The target was an aminopeptidase sequence from a Caldilineaceae bacterium: MSTEFDQKLQTYADLIVKVGLNVQPGQRLLIARASIPSAPLIREIAKAAYKAGARFVDVMWGDEQLQLIRLQHAPRDSFAEYPTWHVHGKLEYLERSDALLGSFIIPSLMKMPPAILRWGRHISSACWAAKA

The starting design was a 91-residue minibinder: DDESIEEILEKIAKIFLSNDEDSDEELQSLLEELAEKIKKAFEEELSDSDDDGEPPDVQITIFYFMNGGKVRFLIFVENGKGELVLEFEPN

Backbone model:
């Protein structure tokens, strides 16, 4: 298990860095959306990026459980709140011609419990058509 | 509508390159359509499952890369039985 898992992480990190990222020596890298459980993969990505000449690798971490807590407990009229400093951080990297890596995880619509899926539709539209 | 995965990714890349946050509703709609089409294509690729007939849970992870004024995508699609990696660069 650990050997196969470790090999898969290295394979994914190699694909991400060699096929996708193409960081140039002296560029910084911002990993703009990383979940806590992905940390082993993120560390492999960072190692490969530095080997390719990245000057600095930074990560904006997120926690899906924290996002679920917001969906469950926050006032409904607060969901328009958006942390604009995330935008400014991404712009800083782009304006300096640095590199940016982001990710989305899209849950399976066929297996998601209806109650959670309806919350996703209401707050995040990745999963559903509009609900009246 | 009847857009291909590639056409949807081109639109998503354009939104990312513009940095126009006013496009949130368009981005959201595009991601929903993208997820549907990828899931359908993945299920067609792996329809020969020997499971008890219930389709496995499909997880789609989309990596996007912004470097040198270009956007590139790597899309990992997996369930407990198989995996697919899609690579796409608009432009």
């Amino acid at each position: 298990m650990s050997t196969e898992f470790d090999q898969k992480l290295q394979t994914y990190a190699d694909l991400i860095v060699k096929v996708g990222l193409n960081v140039q020596p002296g560029q910084r890298l911002l990993i703009a959306r990383a979940s806590i459980p992905s940390a082993p993969l993120i560390r492999e990505i960072a190692k490969a990026a530095y080997k390719a000449g990245a000057r600095f690798v930074d990560v904006m971490w997120g926690d899906e459980q924290l996002q679920l807590i917001r969906l469950q407990h926050a006032p409904r009229d607060s969901f328009a709140e958006y942390p604009t400093w995330h935008v400014h951080g991404k712009l800083e990297y782009l304006e300096r011609s640095d590199a940016l890596l982001g990710s989305f995880i899209i849950p399976s619509l066929m297996k998601m419990p209806p109650a959670i899926l309806r919350w996703g539709r209401h707050i995040s539209s990745a999963c559903w058509a509009a609900k009246a | 509508d009847d857009e291909s995965i590639e056409e949807i990714l081109e639109k998503i890349a354009k939104i990312f390159l513009s940095n126009d946050e006013d496009s949130d509703e368009e981005l959201q709609s595009l991601l929903e359509e993208l997820a549907e089409k990828i899931k359908k294509a993945f299920e067609e690729e792996l329809s020969d499952s020997d499971d008890d007939g219930e389709p496995p849970d499909v997880q789609i992870t989309i990596f996007y890369f912004m470097n040198g004024g270009k956007v590139r995508f790597l899309i990992f699609v997996e369930n407990g039985k198989g995996e697919l990696v899609l690579e796409f660069e608009p432009n």

The site centered on an exposed strand of the target. Binder strand 1 ran alongside it, making backbone hydrogen bonds to target L100, G102, F104, I106 and S108. Binder helix 2 rested on target F104, I106 and M110, while binder strand 2 lay against the target helix carrying Y12, L15 and I16. All structures and binding outcomes here were computed, and none was measured. Each candidate was made from the running best, initially the starting design, and compared with it.

## Candidate 1

With S29->Q + M66->Y + N67->P, recognition of the target was predicted to deteriorate sharply. Binder M66 had touched target L94 and L100, and binder N67 had hydrogen-bonded to target L21, N22 and Q27. Binder S29 had no steady partner. Proline cannot donate hydrogen bonds, a plausible cost, but no reliable pose emerged to show it.

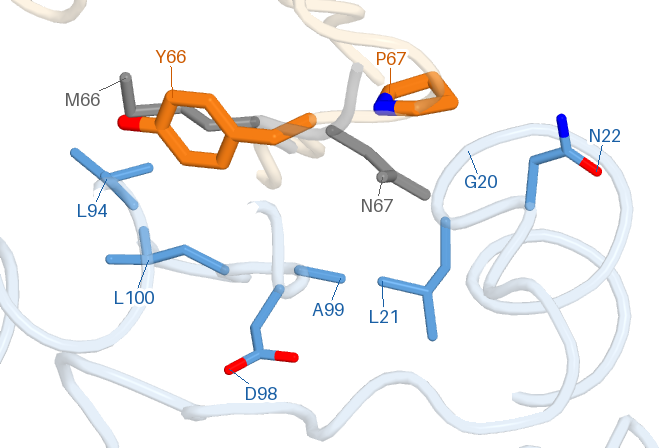
Binder M66->Y + N67->P laid onto the earlier pose near target L21, N22, L94 and L100, with old side chains gray, new ones orange and target residues blue. Dashes in these pictures mark polar contacts in a single prediction; the text counts only contacts that most of the models share.

## Candidate 2

E43->L + Y64->Q + M66->V + N67->L rendered the binder far less potent in the prediction. Binder E43 had rested on target M110, while binder Y64 and M66 had covered the target strand around L100. The new placement was uncertain, but losing both an aromatic ring and the hydrogen-bonding amide of binder N67 may have undermined strand 1.

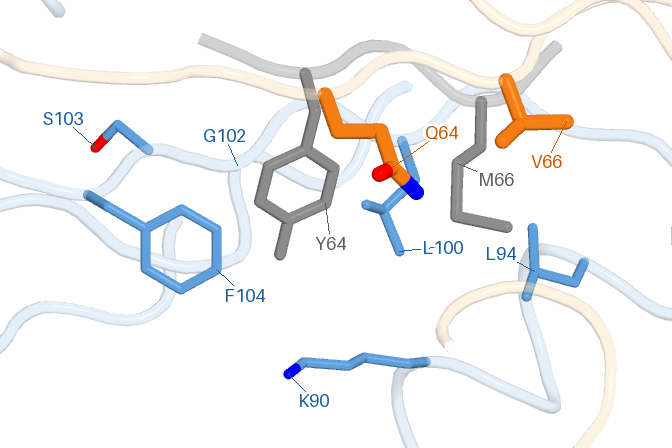
Binder Y64->Q + M66->V laid onto the earlier pose beside target L94, L100 and F104.

## Candidate 3

The sequence containing L31->Q + E43->D + E54->D + T61->G was predicted to bind about as tightly as the running best. In a shifted pose, binder Q31 still met target F104, but the other changed positions let go of target M110, K111 and I105. Those contacts, including a salt bridge, seemed dispensable here. The changes were not kept.

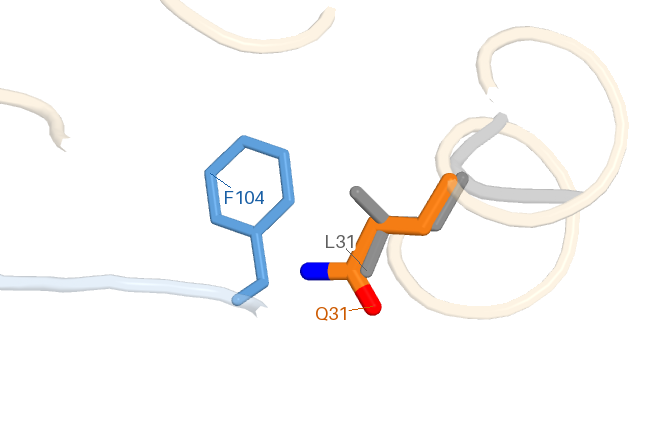
Binder L31->Q beside target F104, with the old binder laid onto the new pose.

## Candidate 4

The computed effect of F16->L + F63->I + R72->Y + E83->V on binding was unfavorable. Binder F63 had sat against target I16, L101 and S103, whereas binder F16 only grazed the site. The changes also removed the side chains that hydrogen-bonded to target V19 and paired with target K8. Without a dependable pose, the cause remained open.

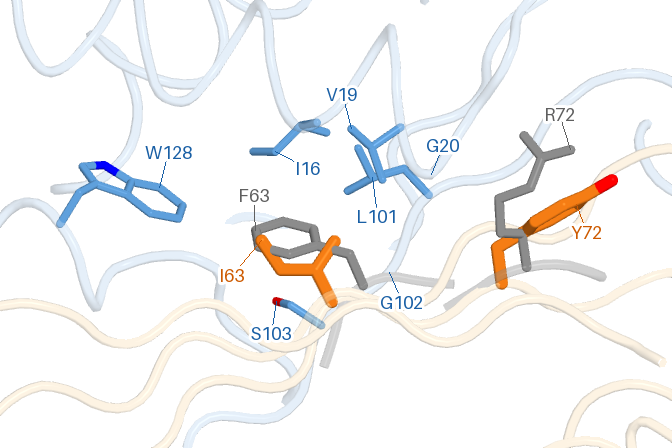
Binder F63->I + R72->Y near target I16, V19, G20 and L101.

## Candidate 5

After E21->Q + D57->W + I60->P + Y64->W, recognition was expected to continue about unaltered, and the running best stood. The pose shifted, and binder P60, lacking an amide hydrogen, no longer bonded to target I106. Binder positions 21 and 57 also lost their contacts. The larger ring of binder W64 reached target A32 and L101, perhaps compensating.

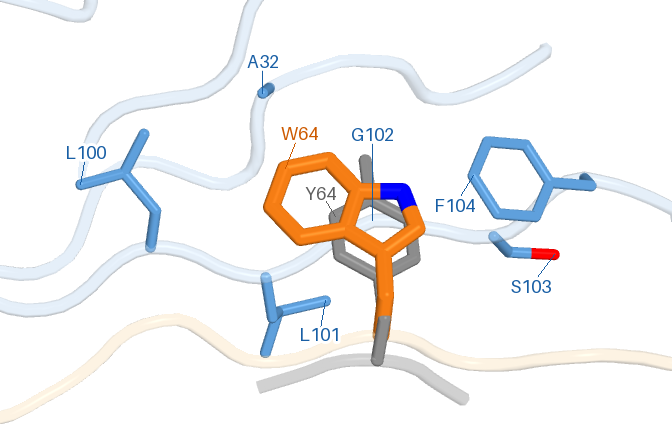
Binder Y64->W near target A32, L100, L101 and F104, with the old binder laid onto the new pose.

## Candidate 6

E32->I + E43->D + D57->I + N67->Y made modelled binding much weaker and left the pose unresolved. Binder E43 and D57 had touched target M110 and K111, and binder E32 was marginal. A bulky tyrosine may have been unable to reproduce the short-reach hydrogen bonds of binder N67 to target L21, N22 and Q27.

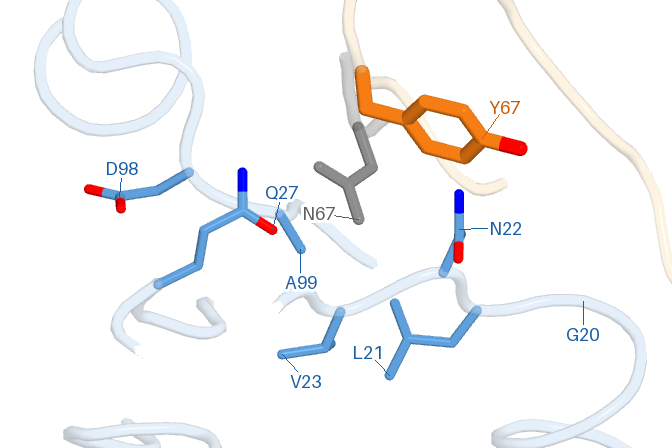
Binder N67->Y among target L21, N22, Q27 and A99.

## Candidate 7

The sequence carrying E32->I + E43->F + T61->I bound with roughly unchanged predicted tightness and was not retained. Binder I32 only brushed target L109, binder I61 skimmed target F104 and I105, and binder F43 found no steady partner. Hydrophobic side chains generally help when buried, and these apparently buried little against the target.

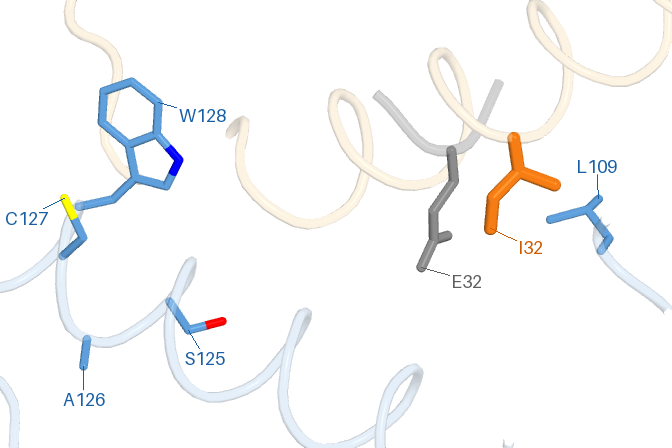
Binder E32->I near target L109, A126 and C127.

## Candidate 8

For P56->S + R72->T + E78->V, the predicted effect on binding was adverse. The short threonine lost the hydrogen bond from binder R72 to the backbone of target V19. The pose shifted, and binder E83 parted from target K8 and Y12. Binder S56 grazed the target and binder L84 gained target Y12, apparently too little in return.

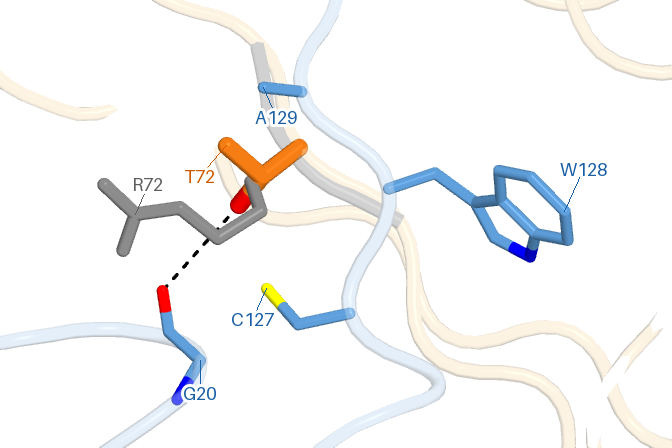
Binder R72->T near target G20 and W128, with the old binder laid onto the new pose.

## Candidate 9

With S29->K + L31->P + R72->Q + F76->Q, computed recognition deteriorated. In a shifted pose, binder Q72 no longer hydrogen-bonded to target V19, and binder Q76 lost the ring's packing against target Y12 and L15. Binder P31 left target F104 and, as proline often does, may have distorted its helix.

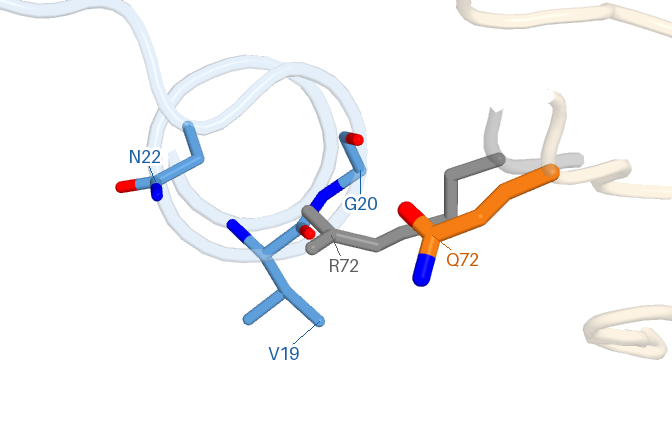
Binder R72->Q beside target V19, G20 and N22.

## Candidate 10

E21->K + E43->D + P55->Y + F65->W was predicted to render the binder far less potent. Binder F65 had nestled among target I16, G20, L21 and L101, and the other positions had touched target V87 or M110. Tryptophan may have been too large for that hollow, although no trustworthy pose supported this reading.

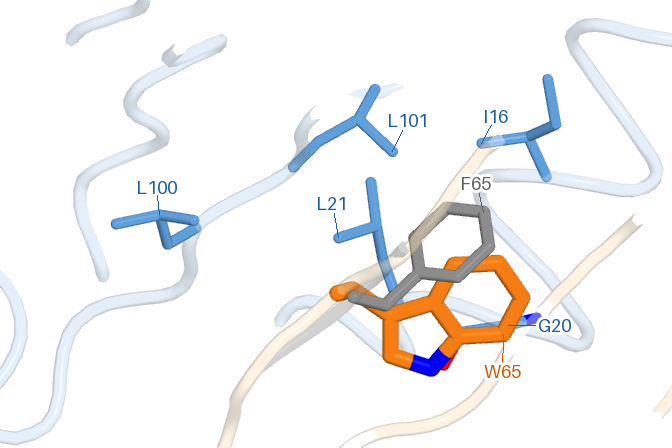
Binder F65->W among target I16, G20, L21 and L101.

## Candidate 11

The sequence containing E54->R + P55->L + L74->I + F76->Y was expected to bind more loosely. Its placement was uncertain. Binder E54 had paired with target K111, so arginine could have introduced repulsion. The changes at binder L74 and F76 may also have disturbed the fit against target Y12, L15 and I16.

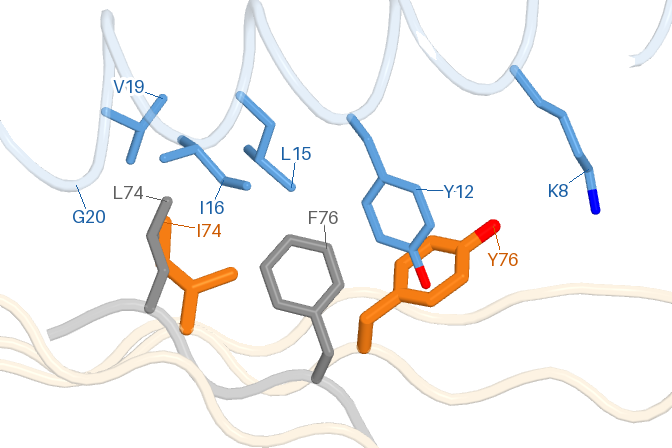
Binder L74->I + F76->Y facing target Y12, L15 and I16.

## Candidate 12

The modelled effect of P56->V + M66->F + L84->V on binding was favorable, and this became the running best. The binder adopted a different pose. Its V56 made a backbone hydrogen bond with target M112 and packed against M112 and P114, where proline had made no steady contact. Valine suits strands and has an amide hydrogen, so it plausibly extended the pairing. Binder F66 kept target L100, and binder V84 had no steady partner. No single change could be credited.

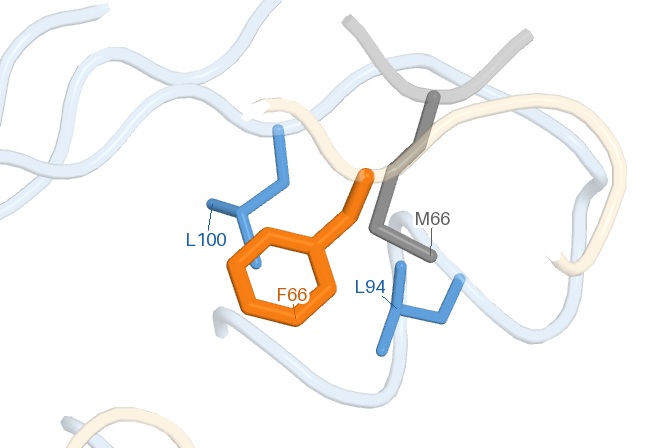
Binder M66->F beside target L94 and L100.

## Candidate 13

With D22->P + F63->H + Y64->L + V85->I, recognition was predicted to improve, and all four changes were carried forward. Binder H63 exchanged packing for a hydrogen bond to target S103, whose hydroxyl suits a polar ring. Binder L64 retained the backbone bond to target G102 and contact with F104. Binder P22 traded a salt bridge with target R33 for packing against target Y82, while binder I85 made only glancing contacts.

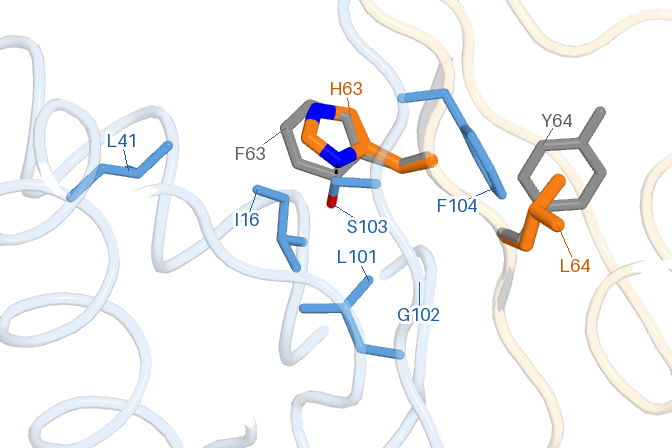
Binder F63->H + Y64->L near target I16, G102, S103 and F104.

## Candidate 14

L27->F + F66->R + F76->Y + E83->K left the binder with far lower predicted potency. Binder R66 kept its backbone bond to target L100 but brought a charge beside target L94, probably a poor match. Binder Y76 lost target I16, and binder K83 left the like-charged target K8. Although binder F27 still touched target F104, binder I12 and L64 no longer did.

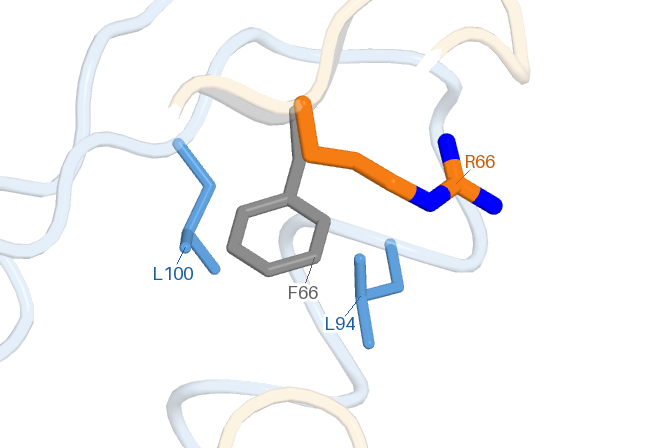
Binder F66->R beside target L94 and L100.

## Candidate 15

The sequence containing E21->D + I60->M + F66->I + L86->V was computed to bind more tightly and became the running best. Binder I66 packed against both target L94 and L100, a natural aliphatic match, and binder position 86 moved from target I123 to I116. Binder M60 kept its backbone bond but lost packing, and binder D21 hardly reached the target. New polar contacts may also have helped: binder D20 paired with target R33, and binder Q59 bonded to the backbone of target I106 and P107.

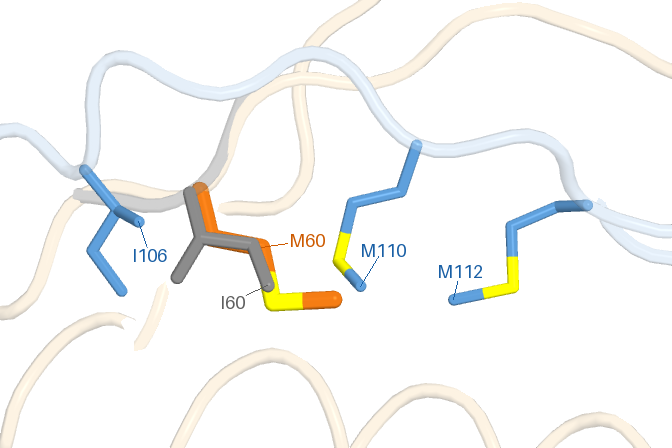
Binder I60->M near target I106, M110 and M112.

## Candidate 16

The expected effect of L64->I + I66->M + R72->I + G82->P on binding was strongly unfavorable. Binder I72 could not replace arginine's hydrogen bonds to the backbone of target V19 and G20, and binder M66 lost target L94. Binder I64 preserved the old contacts, and binder P82 remained marginal. Farther away, binder L46 released target I116 and W119, suggesting that the disturbance had spread.

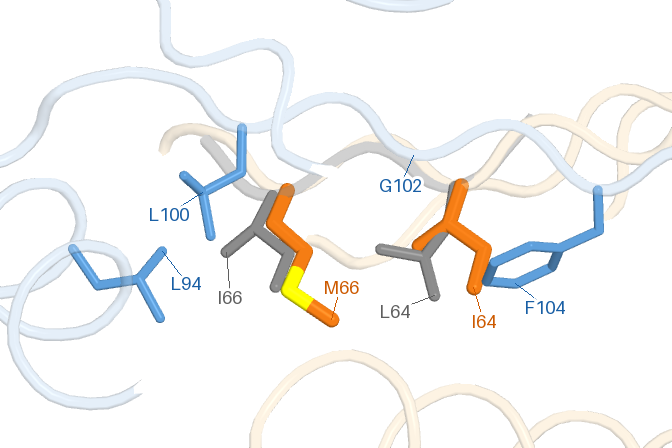
Binder I66->M + L64->I along target L94, L100, G102 and F104.

## Candidate 17

After L46->A + S49->V + D57->P, modelled recognition declined. Binder L46 had covered target P113, A115, I116 and W119, but the small alanine reached only P113. Binder P57 gave up the salt bridge to target K111, and binder D51 lost its own to target R118. Binder V49 scarcely touched the target and probably offered little compensation.

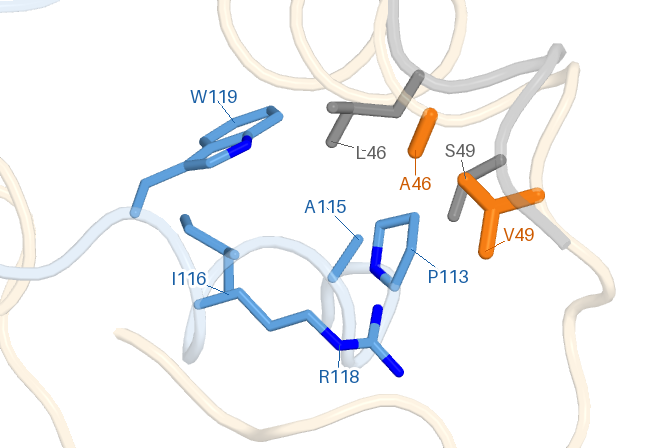
Binder L46->A + S49->V near target P113, I116, R118 and W119.

## Candidate 18

M60->I + L64->I + F65->A + K81->E rendered the binder less potent in the calculation. Binder A65 still met target G20 and L21 but fell short of I16 and L101, probably leaving the hollow underfilled. Binder I60 regained packing against target I106 and M110, binder I64 kept its partners, and binder E81 stayed peripheral.

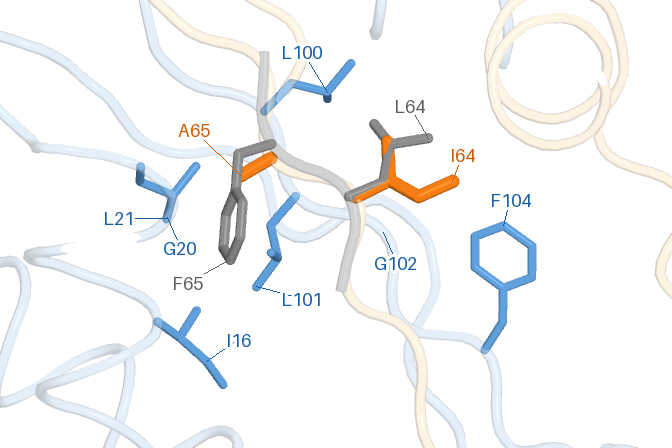
Binder F65->A + L64->I near target I16, L21, L101 and F104.

## Candidate 19

The sequence bearing N19->K + S49->V + E78->D was predicted to bind more loosely. Binder K19 still touched target Y82 but lost its backbone hydrogen bond there, and binder V49 had no steady partner. As the pose shifted, binder helix 2 lost packing against target M110 and M112. These losses may have outweighed a new salt bridge from binder D78 to target K8.

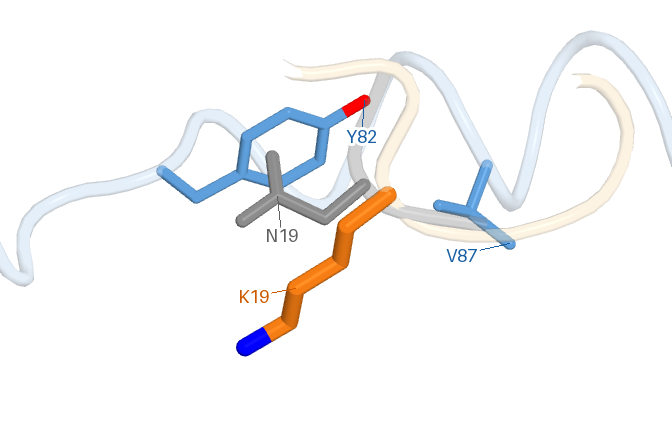
Binder N19->K beside target Y82 and V87.

## The final design and what the target favored

Candidate 15 was the best overall, with far stronger predicted binding than the start and a confidently modelled interface. It accumulated the changes of candidates 12, 13 and 15, giving this sequence: DDESIEEILEKIAKIFLSNDDPSDEELQSLLEELAEKIKKAFEEELSDSDDDGEPVDVQMTIHLFINGGKVRFLIFVENGKGEVIVEFEPN

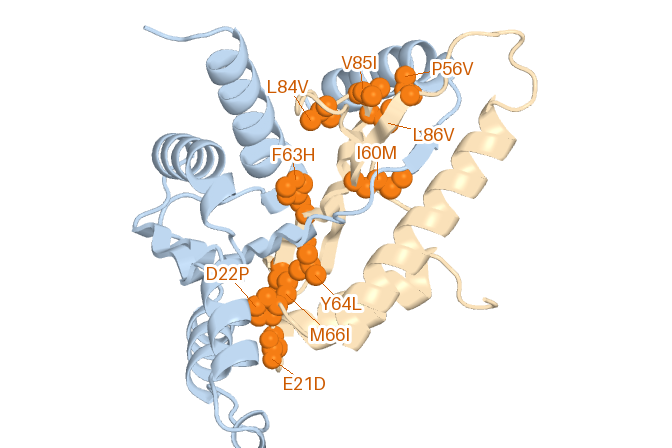
The final complex, with the target pale blue, the binder pale orange and side chains that differ from the start as orange spheres.

The predictions favored a long binder strand, spanning positions 56 to 66, paired through its backbone with the target between M112 and L100. Because changes always came in groups, the side-chain preferences were inferences. They pointed to valine at binder position 56, a hydrogen-bonding histidine at 63 facing target S103, leucine at 64 against target F104, and isoleucine at 66 against target L94 and L100. Binder F65 appeared well sized for its hollow, since candidates with either tryptophan or alanine there lost ground.

The models also favored keeping binder N67 and R72 as hydrogen-bond donors to the target backbone from V19 to N22. Every candidate that replaced either fared worse. Around this core, binder F76 covered target Y12, L15 and I16, and binder L46 covered target I116 and W119, both roles for substantial nonpolar side chains. Acidic binder D20, D51 and D57 met target R33, R118 and K111.

The predictions argued against removing those donors, placing arginine at binder position 66, or shrinking binder L46 or F65 to alanine. They showed no clear reward for added hydrophobic side chains that merely brushed the target.